The target was the medium subunit of a dehydratase from Bacillota. The site comprised one face of a glutamate-rich helix and the edge of an adjacent β-strand, and the binder was a nanobody.

Target sequence: MRAYEEIKPAVVIYCEDENAGSAYLNRICEGLEEEGVPFEVVIKSGDEPEFMAQNAARDSRIGIGIFLGRDGTCLLQHTKMPYNMPVMKIHGRLASAGDYRRLGANAARLAKNVPLSF

Starting nanobody sequence: QVQLVESGGGVVQPGRSLRLSCAASGSNFSILRMGWYRQAPGKQRELVASIFSESGSTNYADSVKGRFTISRDNSKNTMYLQMNSLKPEDTAVYYCYARVFLRDGDILRYNTEYWGQGTQVTVSS

The two are predicted to dock like this:
């Protein structure tokens, strides 16, 4: 066991195991990668997407979290927002691949843009 | 760990073609993005082309647009660079790179970047 790991200021993504390596996750990460913002992915299961997104944001040193649920529901959250008011939400049944890429890009832009837009 | 192995470099006359290949191997990884950089003697390393594994979205340096084509075979974790209408200024060492996810228990680590050893491309009469 290593005593310490490298810690980076990063967007934190919680995803359910069903989405480890999924097209959904890949498209979110494409958006983040194109904007040049570091991110970390942690596999976590949870019953409430808004709670999961809030916890991901709290795990992030820059206060930005994403939750990607097994059905494709995806939330972008910032620690300064109420848990029930995510910055962006994707409903899995209605979403396109471009929506996930856009959410990832918006997470990166949020990290680079001090004023928040609600 | 991930290893990248390039092949397909060589010496060719101007106007001819070469195809570079880069195969990724290892365990517990998946690829987000692969691409090629090149470095000529005395110059800084520059991006040539890149491709995202899932979307297939590509990016090219202006100097190679219309002449080079990047592609992937995801089933083989292999990326290709078709280099047509080669010019002397394309002479360089070409490096394959990949940005990957490494599965470590409950963590997918993305902060790793892997590079090949480089393959020489020389375009001269």
């Amino acid at each position: 066991m290593r005593a310490y790991e490298e810690i980076k200021p990063a967007v934190v993504i919680y995803c359910e195991d069903e989405n480890a390596g999924s097209a959904y996750l890949n498209r979110i990460c494409e958006g983040l990668e194109e904007e040049g913002v570091p991110f970390e992915v942690v596999i976590k299961s949870g019953d409430e997407p808004e709670f999961m997104a809030q916890n991901a944001a709290r795990d992030s040193r820059i206060g930005i979290g994403i939750f990607l649920g097994r059905d494709g529901t995806c939330l972008l959250q910032h620690t300064k927002m109420p848990y029930n008011m995510p910055v962006m939400k994707i409903h899995g049944r209605l979403a396109s691949a471009g929506d996930y890429r856009r959410l990832g890009a918006n997470a990166a832009r949020l990290a680079k843009n001090v004023p928040l837009s609600f | 760990q991930v290893q990248l192995v390039e092949s397909g470099g060589g010496v060719v006359q101007p106007g001819r073609s070469l195809r570079l290949s880069c195969a990724a191997s290892g365990s517990n990884f998946s690829i987000l993005r692969m691409g090629w950089y090149r470095q000529a003697p005395g110059k800084q390393r520059e991006l040539v082309a890149s491709i995202f594994s899932e979307s297939g979205s590509t990016n090219y340096a202006d100097s190679v647009k219309g002449r080079f084509t990047i592609s992937r075979d995801n089933s083989k974790n292999t990326m290709y660079l078709q280099m047509n209408s080669l010019k002397p200024e394309d002479t360089a060492v070409y490096y394959c790179y990949a940005r990957v996810f490494l599965r470590d228990g409950d963590i997918l680590r993305y902060n790793t970047e892997y590079w090949g050893q480089g393959t020489q491309v020389t375009v001269s009469s």

All structures and binding effects described here were predicted by computation, and experiments might show otherwise. Numbering is sequential along each chain rather than by an antibody scheme. Target residues are labelled as such, and all others belong to the nanobody.

In the starting model, L32 of CDR1 and F52, E54 and S55 of CDR2 lay against the helix. R33, R99 and Y110 converged on target E33. CDR3 paired with the strand through the backbones of D106 and L108, while F101 rested on target C29 and F39, and R103 formed a salt bridge with target D17. Each mutant was made from, and compared with, the working design, meaning the best sequence up to that point.

G105M/Y110W, in CDR3, reduced predicted binding. Y110 had hydrogen-bonded to target E33 and lain against target E33 and F39, whereas tryptophan kept only the contact with target F39. G105 had grazed target I43, methionine found no stable partner, and S55 lost contact with target R27. Loss of the tyrosine hydroxyl was a plausible cause, although the two mutations were not separated.

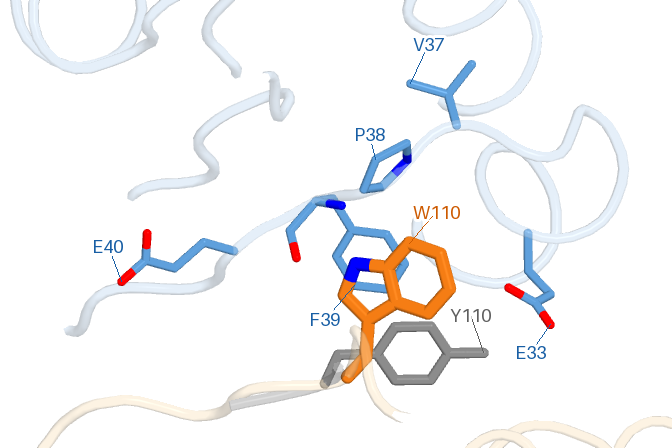
Y110W is shown with the old side chain in gray, the new one in orange, and target residues, including E33 and F39, in blue. Only one of the repeated predictions is pictured each time, with dashes for its possible hydrogen bonds; the description keeps to bonds found in a majority of the models.

G105H/R109S, also in CDR3, was expected to reduce affinity sharply. G105 had only brushed target I43 and R109 had no persistent contact, yet the mutant could not be placed reliably on the target. The original contacts did not explain this. The loop may have needed the flexibility of glycine to turn, but an effect of R109S could not be excluded.

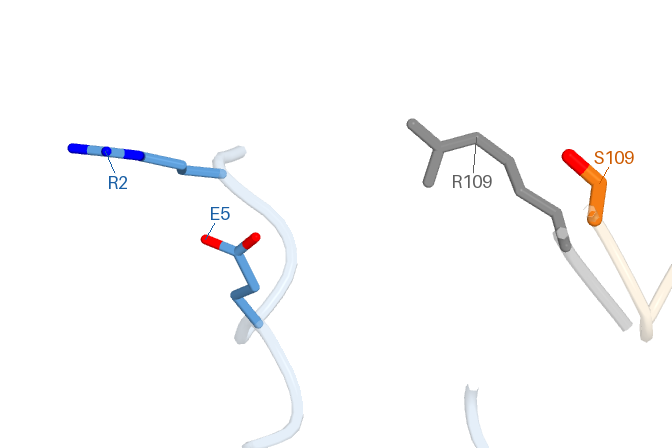
R109S is shown with target R2 and E5.

With S55Q/I107L, predicted binding was greatly reduced. In CDR2, S55 had touched target R27 and hydrogen-bonded to target E30 through both backbone and side chain, and in CDR3, I107 had rested on target V42. The mutant had no dependable binding mode. Glutamine may have been too long to reproduce the serine's bonds, or leucine less suited to an extended strand than β-branched isoleucine.

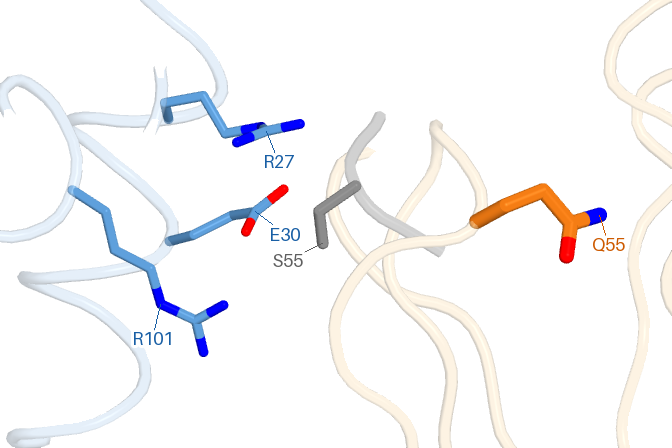
S55Q is shown with target R27, E30 and R101, with the mutant superposed on the earlier design's pose.

The CDR2 mutation F52L reduced predicted binding. The phenyl ring had spanned target E30, E33 and E34, while the position of the leucine mutant on the target was uncertain. A broad, flat ring probably covered the aliphatic portions of these glutamates better than a smaller, branched side chain could.

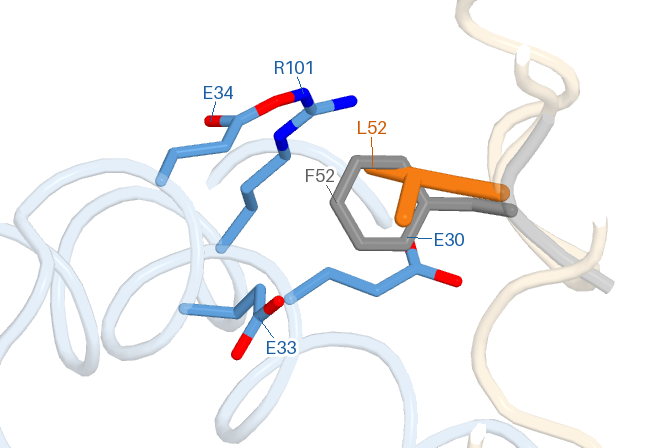
F52L is shown beside target E30, E33, E34 and R101.

Y110P, in CDR3, was expected to reduce affinity. Proline still touched target F39 but neither hydrogen-bonded to target E33 nor lay against it, and L32 lost contact with target N26. As with tryptophan, keeping the hydrophobic contact alone appeared insufficient, although proline may also have strained the backbone.

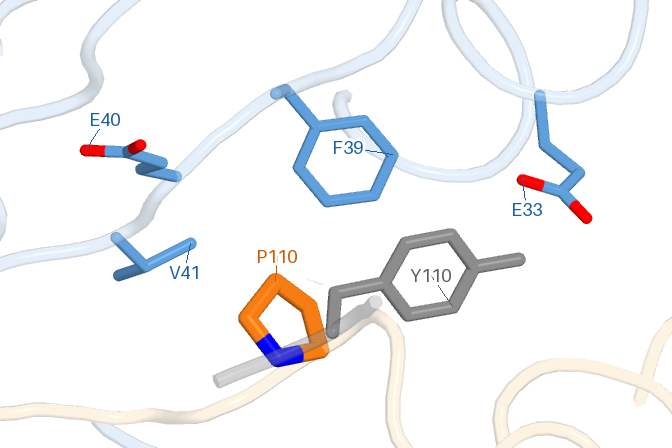
Y110P is shown with target E33, F39, E40 and V41.

For R33G, in CDR1, predicted binding was reduced. The mutation removed a salt bridge to target E33, and no reliable complex was obtained. The positive charge probably helped to anchor the nanobody on the acidic helix, though glycine could also have loosened the local backbone.

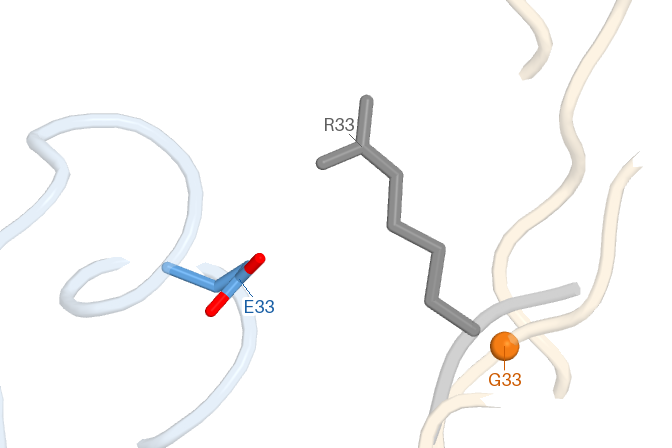
R33G is shown next to target E33.

The CDR3 pair R103I/L108M reduced predicted binding. Isoleucine retained neither the arginine's salt bridge to target D17 nor its contact with target I43. L108 had touched target A20 and V41 and formed a main-chain hydrogen bond with the latter; methionine touched target L25 and V41 without that bond. L32, S55 and Y110 also lost packing against target N26, R27 and E33, respectively. Either the missing charge or poorer strand pairing could have been responsible.

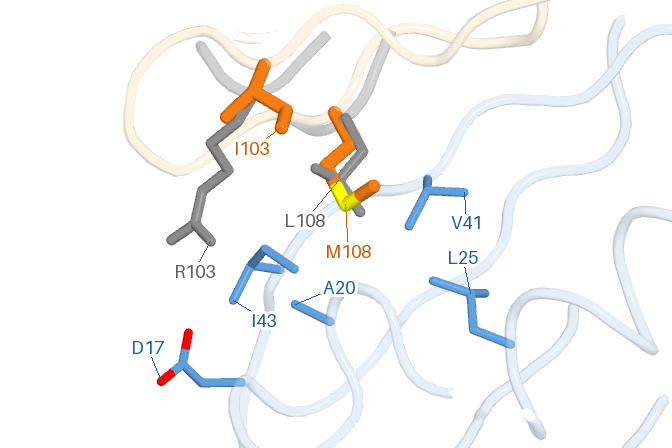
R103I and L108M are shown with target D17, A20, L25, V41 and I43.

L102V left predicted binding essentially unchanged. Neither leucine nor valine made lasting contact with the target at this CDR3 position, which may explain why the conservative exchange was tolerated. It was not carried forward.

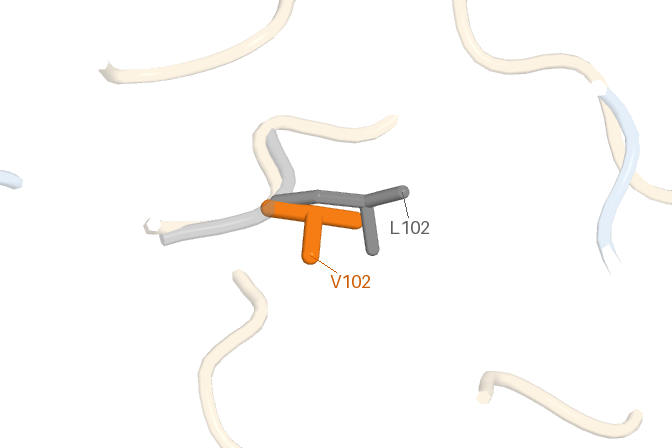
L102V is shown, with no target residue near enough to be drawn.

L32Y, in CDR1, was expected to reduce affinity substantially. Leucine had nestled among target N26, C29 and E33 on the helix, whereas the tyrosine mutant adopted no well-defined position. The space was probably too confined for a rigid ring with a polar tip.

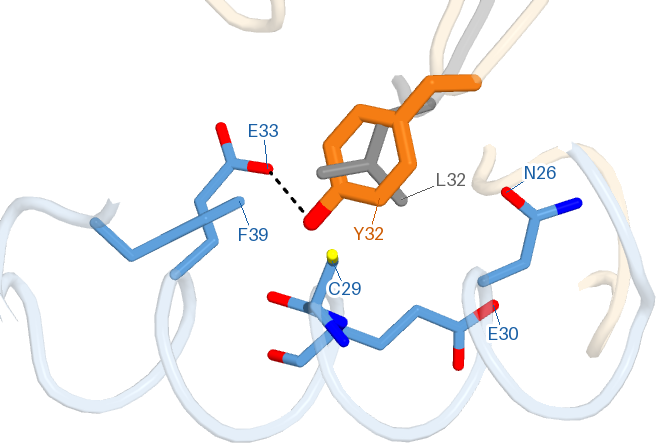
L32Y is shown among target N26, C29, E30, E33 and F39.

Predicted binding was greatly reduced by L32D/L108I. L32 had sat on the helix and L108 against target A20 and V41, but the contacts of their replacements could not be assigned with confidence. Aspartate would have brought a negative charge into a partly nonpolar spot beside target E33. That seemed the likelier liability, although altered branching at position 108 may have contributed.

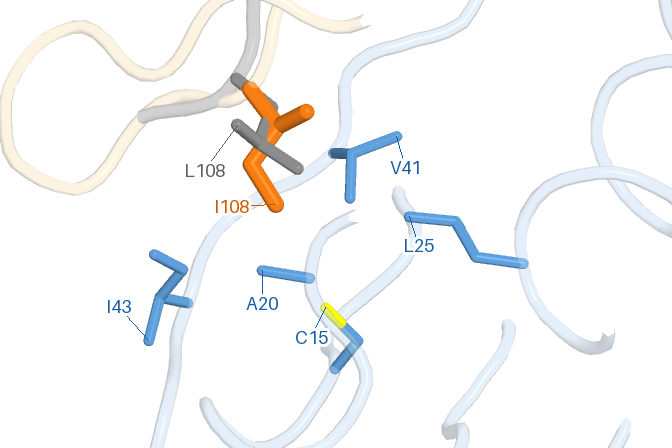
L108I is shown with target C15, A20, L25, V41 and I43.

N28I, in CDR1, improved predicted binding. Neither residue engaged the target steadily, but neighboring F29 now lay against target A20 and G21, and D106 gained packing against target I43. The effect therefore seemed indirect, perhaps through a shift in CDR1 that presented the F29 ring to the target. This mutant replaced the starting sequence as the working design.

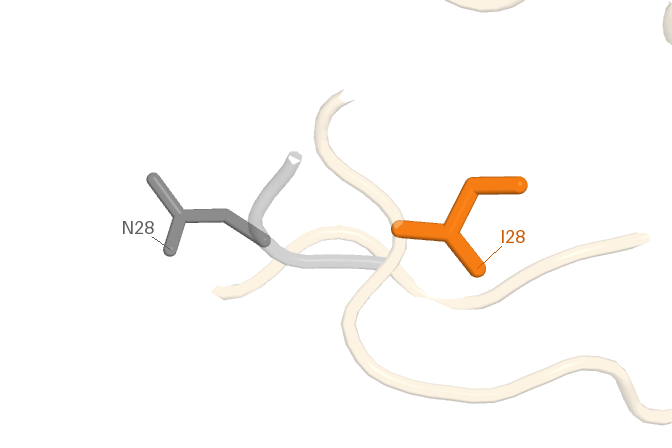
N28I is shown with the earlier nanobody superposed on the mutant's pose and no target residue within drawing range.

E113K, in CDR3, was expected to enhance affinity. Glutamate had made no stable contact, whereas lysine touched target I7 and formed a main-chain hydrogen bond with target E5. On the helix, L32 gained contact with target E30, F52 with target E34, and E54 added a backbone hydrogen bond to target E30. A main-chain bond does not require lysine, so the charge reversal may have acted partly by easing repulsion from the acidic site. The working design became N28I/E113K.

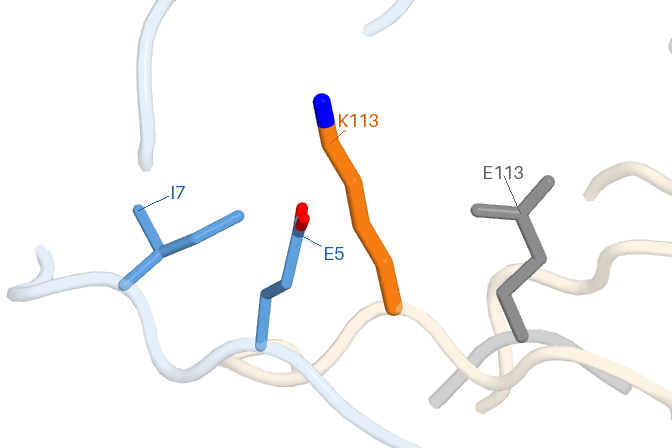
E113K is shown with target E5 and I7.

With F29V, in CDR1, predicted binding was reduced. Phenylalanine had covered target A20 and G21, which valine scarcely reached. New hydrogen bonds from S30 to target N26 and from S55 to target R101 evidently did not compensate. Because alanine and glycine project so little, a large nanobody side chain was probably needed to meet them.

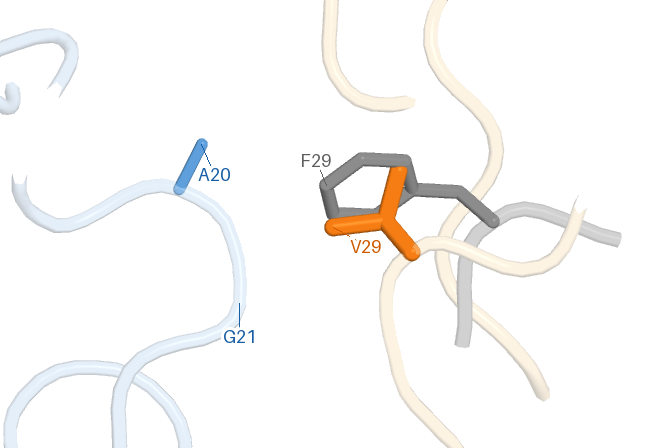
F29V is shown beside target A20 and G21.

R103E, in CDR3, was expected to reduce affinity. The salt bridge to target D17 disappeared, and glutamate found no other partner. L32, F52 and E54 also lost packing against target E30, E34 and R27, respectively. Consistent with the earlier mutant containing R103I, this single mutation suggested that a positive charge was preferred opposite the target aspartate.

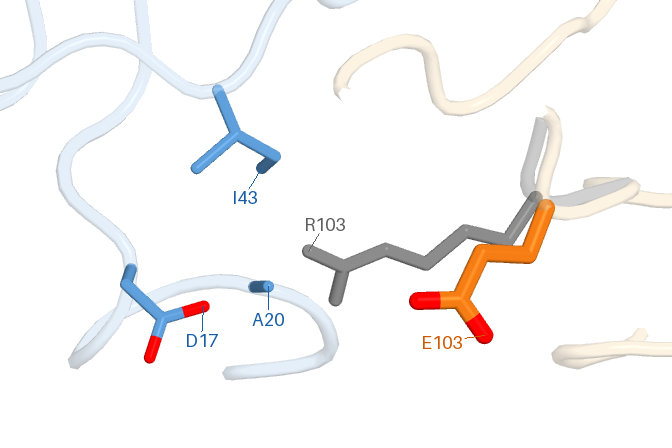
R103E is shown with target D17, A20 and I43.

The CDR3 pair R99G/N111V improved predicted binding. R99 had formed a salt bridge with target E33, and N111 a main-chain hydrogen bond with target I7. Neither replacement contacted the target steadily, and the only gain was between F52 and target R101, so the contacts did not readily explain the result. Relief of crowding near target E33 or a more favorable loop shape was possible, but neither mutation could be credited alone. Both were added to the working design.

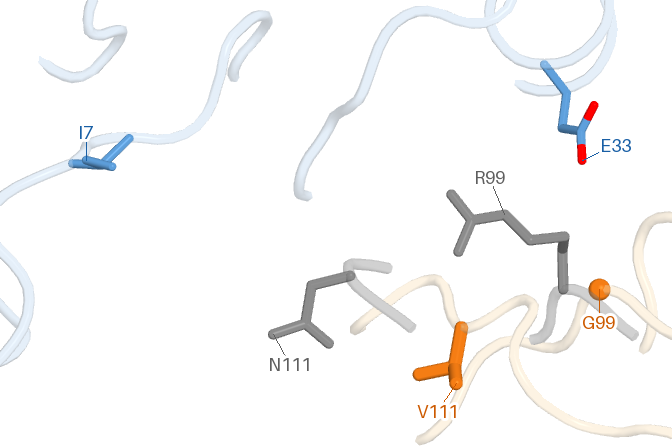
R99G and N111V are shown with target I7 and E33.

For F52Y, in CDR2, predicted binding was about the same. Tyrosine preserved the packing across target E30, E33 and E34 and added hydrogen bonds to target E33 and the backbone of target E34, but no longer touched target R101. The new bonds may have merely offset that loss and the cost of removing water from the hydroxyl. The working design kept F52.

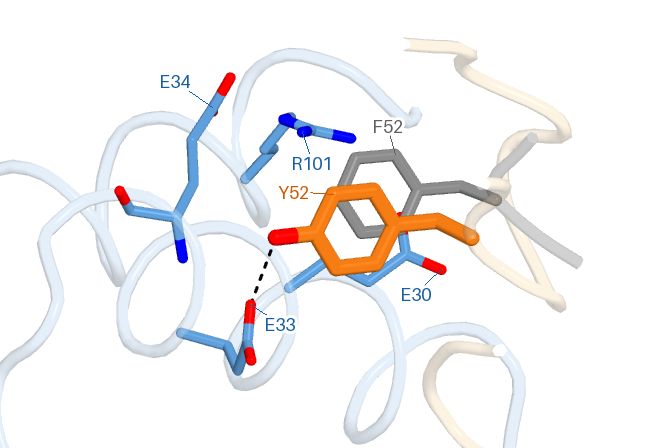
F52Y is shown with target E30, E33, E34 and R101.

R109E, in CDR3, was not expected to change affinity appreciably. Neither residue held a stable contact with the target, although F52 lost its contact with target R101. Tolerance of a charge reversal suggested that this side chain mattered little, and pointed tentatively to G105H as the liability in the earlier G105H/R109S mutant. R109 was retained.

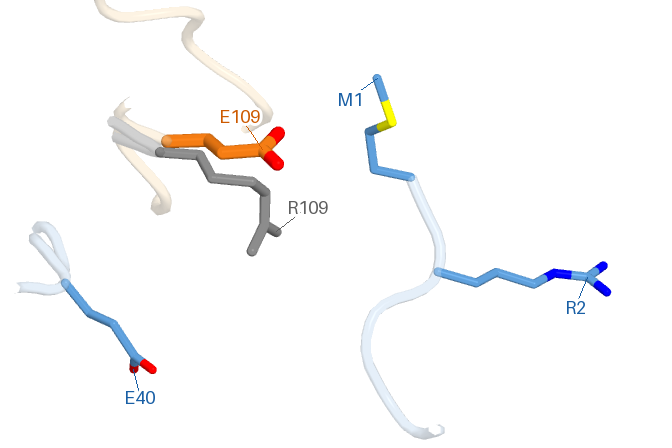
R109E is shown with target M1, R2 and E40.

E54Y/S55Q, in CDR2, sharply reduced predicted binding. Tyrosine still lay against target A23 and N26 but lacked the glutamate's contact with target R27 and its hydrogen bonds to target N26 and E30. Glutamine bonded to target R101 in place of target E30. F52 also lost packing against target R101, and D106 against target I43. Disruption of the bonds around target E30 was a likely cause. Both mutants containing S55Q fared very poorly, but that mutation was never examined alone.

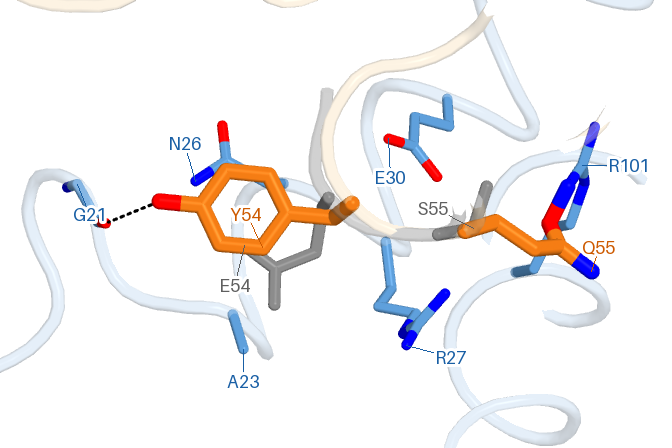
E54Y and S55Q are shown with target residues including A23, N26, R27, E30 and R101.

The best design overall was N28I/R99G/N111V/E113K, for which predicted binding was greatly improved over the starting nanobody and the interface was modelled with confidence.

Final sequence: QVQLVESGGGVVQPGRSLRLSCAASGSIFSILRMGWYRQAPGKQRELVASIFSESGSTNYADSVKGRFTISRDNSKNTMYLQMNSLKPEDTAVYYCYAGVFLRDGDILRYVTKYWGQGTQVTVSS

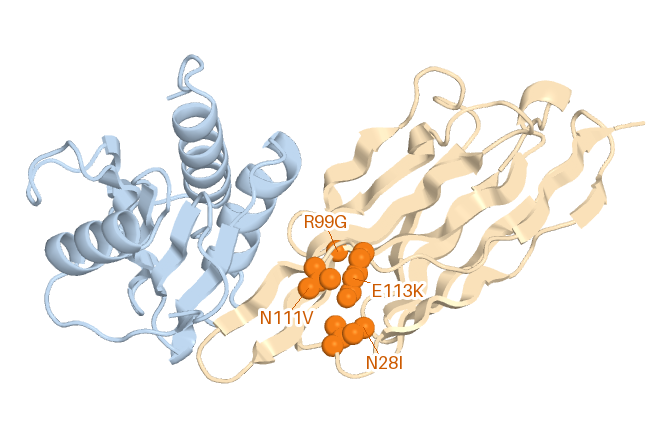
The whole final complex is shown with the target in pale blue, the nanobody in pale orange, and the side chains that differ from the start as orange spheres.

Taken together, the predictions favored a binder that engaged both the helix and the strand edge. On the helix, this meant a compact aliphatic side chain at position 32, an aromatic ring at 52 (phenylalanine or tyrosine), and R33 and Y110 as polar partners for target E33. E54 and the small S55 supplied hydrogen bonds around target N26 and E30, and a large ring at 29 covered target A20 and G21. Toward the strand, the favored arrangement had F101 against target C29 and F39, the backbones of D106 and L108 paired with target I43 and V41, and a positive charge at 103 facing target D17.

The predictions disfavored a bulky ring at position 32, smaller side chains at 29 or 52, and loss of R33, R103 or Y110. Evidence from double mutants also argued, less firmly, against an acid at 32, glutamine at 55 and replacement of G105. The favored mutations, I28, K113 and the G99/V111 pair, held no steady target contacts in the final model, which suggested that predicted affinity was best raised by tuning loop shape and charge around the main contact residues.